Q: What chemical problem does this site on the PrcB C-terminal domain-containing protein from Planctomycetota pose?

A: Its strands and loops mix hydrophobic side chains with polar groups. A binder must cover the former while replacing any hydrogen bonds to water that it takes from the latter. All structures and binding effects here are predictions and may be mistaken.

Q: The binder is a nanobody, and both chains are numbered sequentially.

Target: MLVGAVAIVGCQLDKPGPTTLPADAEELPILWQTSGTYSRLTKAVRLVIRDAGTLAQVPLCEVPVNFETEMVLLAGLGPTPRSDCGIIIQQAWKKNGRIWVLERQVYPGSQMSSGLRPASPWTVVVVPRSDLDVEGYSSSPPRGLLLPGSPPH

Starting nanobody: QVQLVESGGGLVQAGGSLRLSCAVSGRTLSIFAVGWFRQAPGKEREFVAGITWSGGTTYVADSAKGRFTISRDNAKNSVYLQMDSLKPEDTALYYCAARRLQNPRYITSDVAYNYWGQGTQVTVSS

A model of the two together, with the target as the first chain:
């Protein structure tokens, strides 16, 4: 189970997480981040992407990344029943020879609410490159990750 | 490395004004959207006001609309919350928060903010 998330069907409000890093942790700064409500993702996914070939297999957005010094973390919820929830990565850090990621499920609030439609929320971040394992993240996209052809709504 | 330090809180009579400041260090303010949140004892933390990284759009919670104004000054690496016509129910610990996510869809959502200050106390006496 990922930090800051409850492993259940659908989107839930998360409590605010800590704003400070754990003891002996080194911040992995978020250099750039975007998110989206819709995608062709067929399932929940967590990827660490270290090369352009792998990034091209999951074309959610243009990502301003230089893979010589940077890498991409991608988190997608897969299909969800409501478009008013999303996912973001709030923090990342190195500790004990691994990278840890704090993910949050988010709501846009009453002033920002959109329609209540099925969705497939995702987020993409750029962080400094590291060869350390990223807890809960895979370096290879799973089979059948994307629906062919149709643009998401 | 990124630090946010709030200042300008204090005790003020109802109807009065305060200006809160949020000084950002470690990285340039120009890459962040910034929000102000507040938490009164025994209550959940709530959004007060937010401003996009470009400064082109501001958001103010209904409870503060018309009374509070958020602004940014990238040259001073600071964000401000001007609070006018203060009421006792504005009494709270006020937090500044910064986020790298530039999608304004989540400007009111506290978990979308990457960096937080320690807060400054505002107390409004009746």

What's the likely effect of Y59E, S109Y and Y113N together?

A: Likely a large loss in binding. Originally, binder Y59 in CDR2 has no steady contact, while in CDR3, S109 grazes target V106 and Y107, and Y113 hydrogen-bonds through its backbone to target Q90. The mutant has no reliable pose, and no single replacement can be blamed. The start remains the current lead.

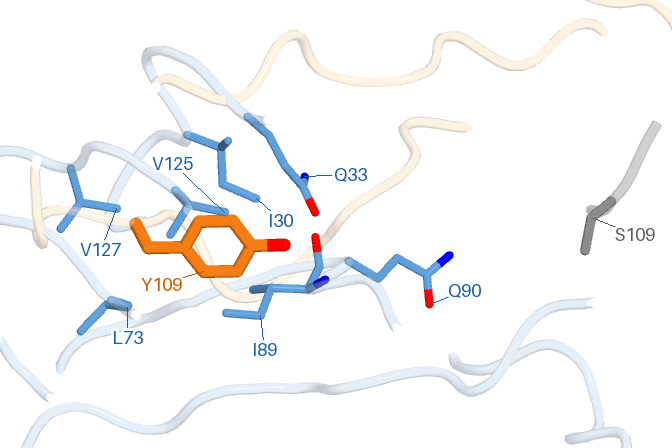
S109Y overlaid on the earlier pose near target I89 and Q90, with the old side chain gray, the new one orange and target residues blue. Each close-up shows one of several predicted models, with close polar atoms joined by dashes; the text goes by what most predictions agree on, which may be fewer bonds.

Q: Is P104Y expected to be affinity-enhancing or affinity-reducing?

A: Expected to be strongly reducing. Binder P104 has no lasting target contact, yet tyrosine leaves the pose uncertain. Proline restricts the backbone, so it may hold CDR3 in shape.

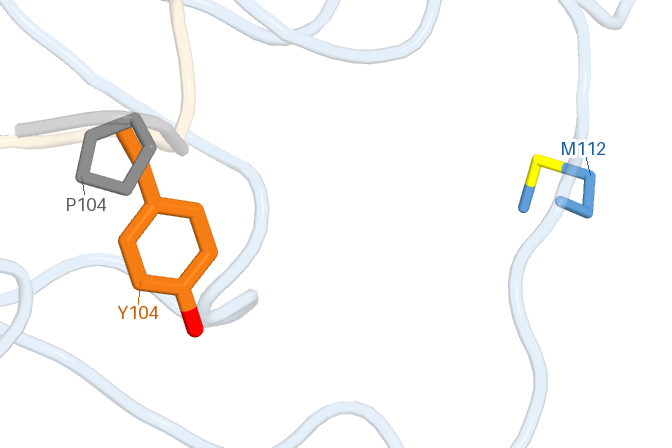
P104Y beside target M112.

Q: Up, down, or flat: predicted binding after R99A?

A: Up, making this the current lead. Neither side chain at this CDR3 position holds the target, but the neighbors rearrange. Binder R100 pairs backbones with target Q33, binder Q102 meets target W32, and binder N103 hydrogen-bonds to target T34. Binder L101 loses its packing, and binder R105 its bond to target S83. Removing a bulky, charged residue may let the loop settle differently.

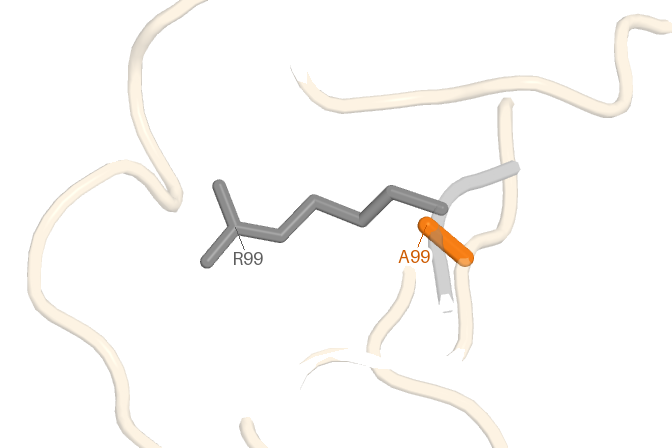
R99A, with no target residue close enough to draw.

Q: What's the predicted binding verdict on V111Y?

A: Unfavorable: much weaker binding. Binder V111 in CDR3 rests against target R104 and bonds through its backbone to target Q90. With tyrosine, no dependable pose emerges, perhaps because the loop in this design cannot accommodate the ring.

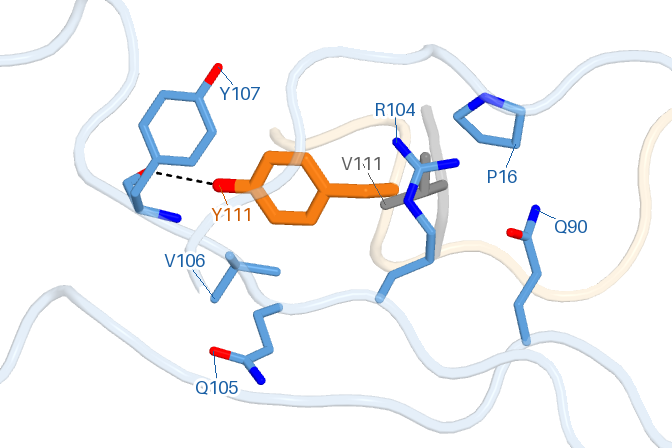
V111Y near target P16, Q90 and R104.

Q: What's the likely effect of combining Y59F, R100L and V111Y?

A: Likely a gain in binding, and all three enter the current lead. Binder F59 loses the tyrosine's contact with target M112. Binder L100 trades arginine's hydrogen bonds to target L31 and Q33 for hydrophobic contact with target I30. Binder Y111 keeps valine's contacts and adds target P16, a good partner for an aromatic ring. Elsewhere, binder R27 and R105 gain bonds to the backbone of target I30 and M112, respectively. Since V111Y fares badly alone, its effect apparently depends on its companions, but none can take sole credit.

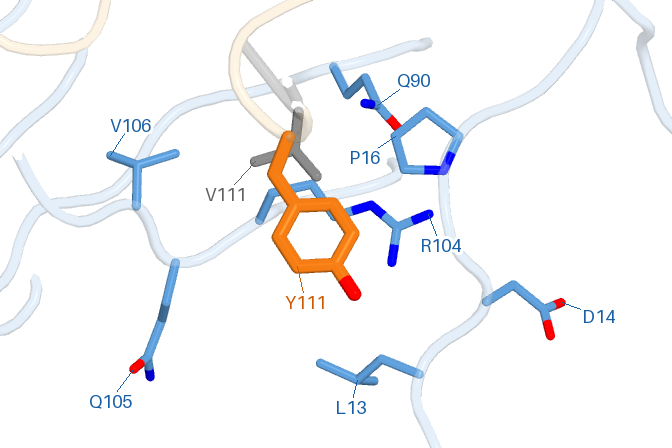
V111Y among target P16, Q90, R104 and V106.

Q: Is Q102L expected to enhance or reduce affinity?

A: Expected to reduce it sharply. Binder Q102 in CDR3 lies along target W32, Q33 and T34, pairing backbones with Q33. Leucine gives no trustworthy pose. It has the same backbone groups, so glutamine's polar, unbranched side chain probably helps position them.

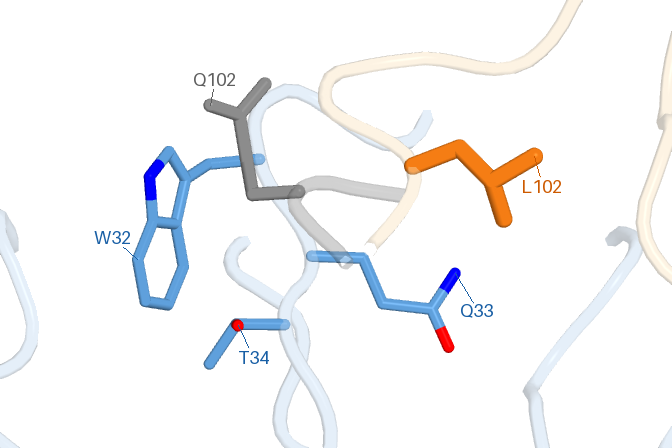
Q102L overlaid on the earlier pose beside target W32, Q33 and T34.

Q: Does predicted binding go up, down, or stay flat after Y106F?

A: Down. Either ring at this CDR3 position covers target G86, V106, Y107 and P108. However, binder R105 and T108 lose hydrogen bonds to the backbone of target M112 and G109, respectively. The hydroxyl may help align this stretch of the loop.

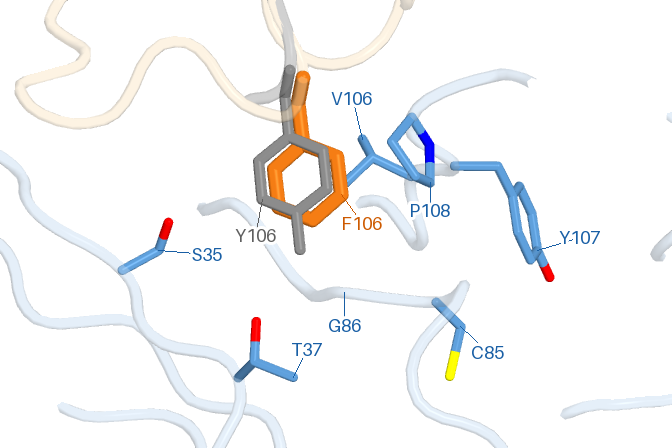
Y106F against target G86, V106, Y107 and P108.

Q: What's the computed verdict on L101H?

A: Unfavorable: weaker binding. Binder L101 in CDR3 only brushes target Q33 and I88. Histidine packs against Q33, but neighboring binder Q102 loses its backbone pairing with that residue and its packing on target W32 and Q33. The new contact seems to displace more valuable ones.

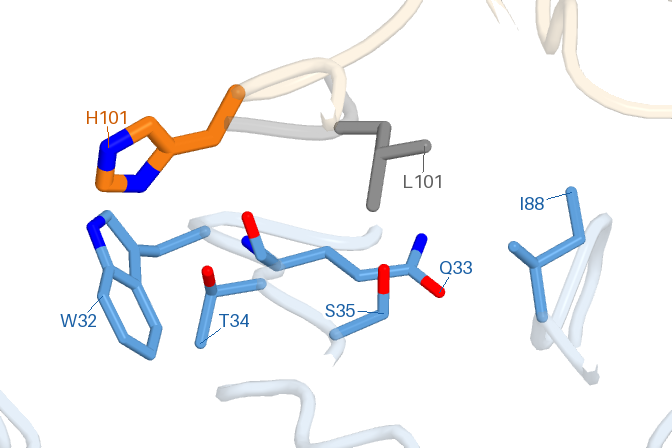
L101H near target Q33 and I88.

Q: What's the likely effect of A112F?

A: Likely a large loss. Binder A112 in CDR3 sits just within reach of target I88 and V106. Phenylalanine presses onto I88, a sensible hydrophobic match, but binder Q102 again loses its hold on target W32 and Q33. The ring may wedge the loop away.

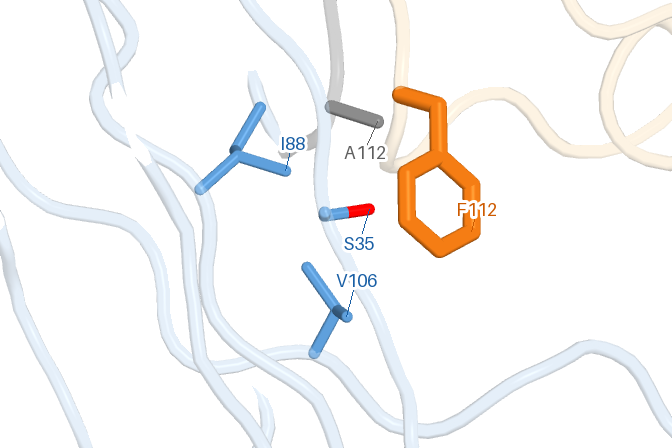
A112F near target S35, I88 and V106.

Q: Are L100F, L101I and Y115F together expected to enhance or reduce affinity?

A: Expected to reduce it greatly. In the current lead, binder L100 touches target I30, binder L101 makes little contact, and binder Y115, also in CDR3, rests on target T19 and hydrogen-bonds to target E27. The mutant finds no convincing pose. Phenylalanine lacks Y115's hydroxyl, but the individual effects cannot be separated.

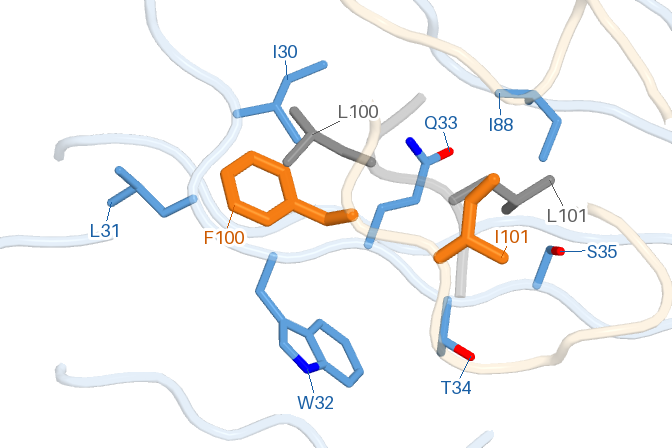
L100F and L101I near target I30, W32, Q33 and I88.

Q: Up, down, or flat: modelled binding after L100F, Q102H and Y111F?

A: Far down. Binder F100 adds target Q33 to its contact with I30, but binder H102 only skims the strand that glutamine pairs with. Binder F111 leaves target P16, Q90 and R104 for G86, I88 and V106. The whole pose shifts, and binder N103 and R105 lose hydrogen bonds. The new contacts apparently fail to compensate, though no replacement is isolated.

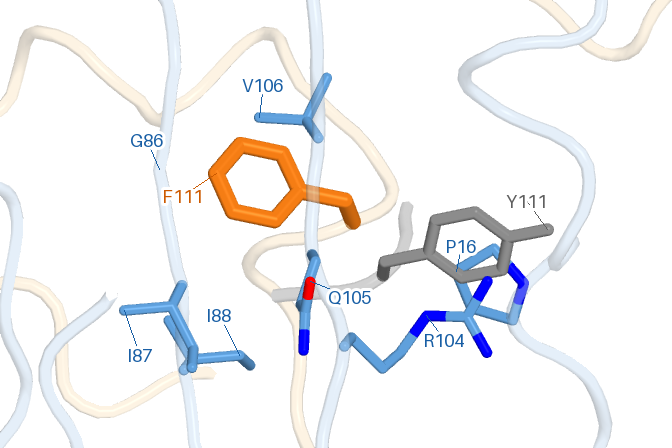
Y111F near target G86, I88 and V106.

Q: What's the predicted verdict on N114T?

A: Favorable: stronger binding, so it joins the current lead. Both residues at this CDR3 position hydrogen-bond to the backbone of target Q90, and binder Y115 now also packs against target E27. Threonine's branched side chain favors an extended backbone and may steady this segment.

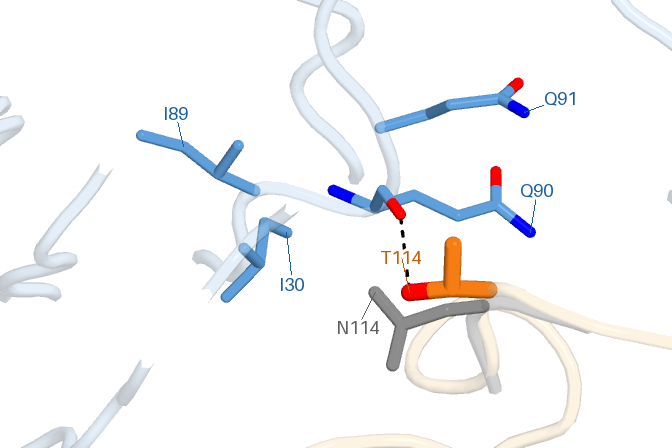
N114T beside target I89, Q90 and Q91.

Q: What's the likely effect of Y106V?

A: Likely a large loss. Binder Y106 now spans target S35, G86, I88, V106, Y107 and P108. Valine yields no reliable pose and is probably too small to cover that patch.

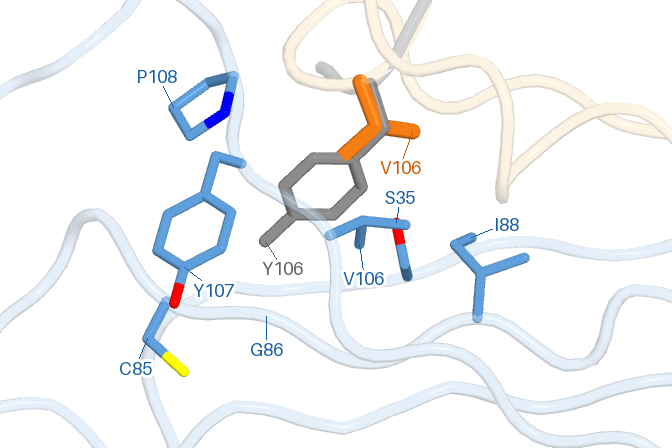
Y106V overlaid on the earlier pose near target G86, I88, V106 and P108.

Q: Is R27K expected to be enhancing or reducing?

A: Expected to be strongly reducing. Binder R27 in CDR1 hydrogen-bonds to the backbone of target I30, whereas lysine merely grazes target P29 and I30. Both are positive, so arginine's reach and hydrogen-bonding geometry seem to matter.

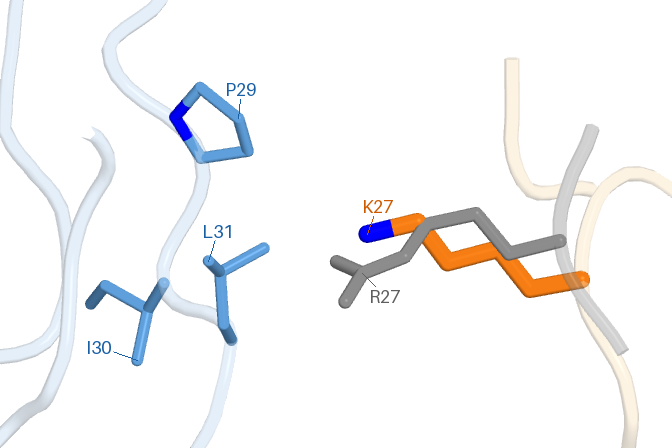
R27K beside target P29, I30 and L31.

Q: Up, down, or flat: predicted binding after L100E?

A: Far down. Binder L100 now nestles against target I30, L31 and W32, and glutamate leaves the pose unresolved. A carboxylate is probably costly to bury beside hydrophobic side chains and backbone carbonyls.

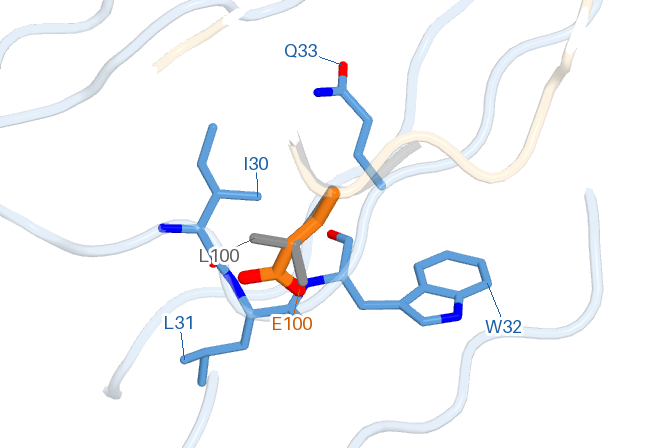
L100E overlaid on the earlier pose near target I30, L31 and W32.

Q: What's the computed verdict on L100N?

A: Indifferent: no real change, so leucine stays. Binder N100 keeps contact with target W32 and exchanges the remaining packing for hydrogen bonds to the backbone of target L31 and Q33. Other contacts come and go. Unlike glutamate, a neutral amide can donate hydrogen bonds, which may offset the lost packing.

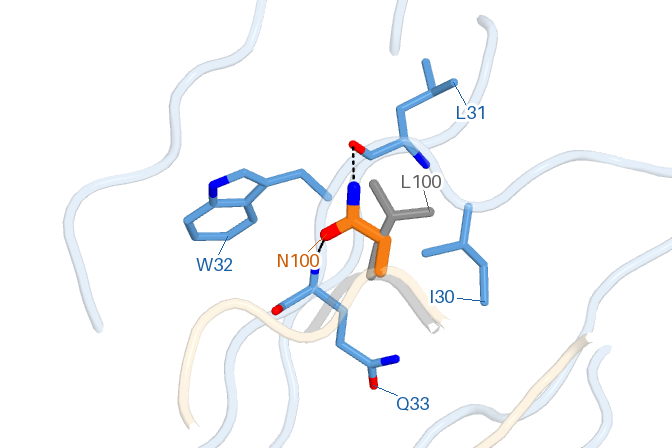
L100N beside target L31, W32 and Q33.

Q: Which design comes out best overall?

A: The one carrying Y59F, R99A, R100L, V111Y and N114T, predicted to bind far better than the start, with a confidently modelled interface.

Final nanobody: QVQLVESGGGLVQAGGSLRLSCAVSGRTLSIFAVGWFRQAPGKEREFVAGITWSGGTTFVADSAKGRFTISRDNAKNSVYLQMDSLKPEDTALYYCAAALLQNPRYITSDYAYTYWGQGTQVTVSS

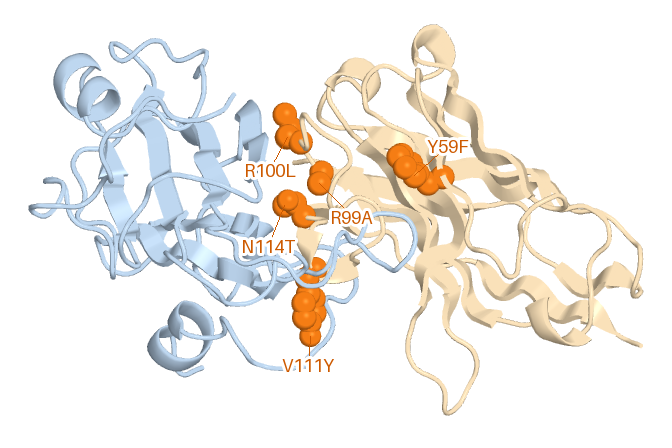
The final complex, with the target pale blue, the binder pale orange and side chains differing from the start as orange spheres.

Q: What does this target want from a binder?

A: The predictions favor a CDR3 that hydrogen-bonds to the target's strands while covering nearby hydrophobic patches. On the binder, that means glutamine at 102 along target W32 to T34, tyrosine at 106 over target G86 to P108's shared patch, and threonine at 114 against target Q90. Position 100 accepts leucine or asparagine, and CDR1 prefers arginine at 27 for target I30. Tyrosine at 111 suits target P16 and R104, but is favored only alongside F59 and L100.

They also favor alanine at binder position 99 and proline at 104, probably for loop shape. They argue against negative charge at 100, histidine at 101, bulk at 112, and added contacts that cost binder Q102 its backbone pairing.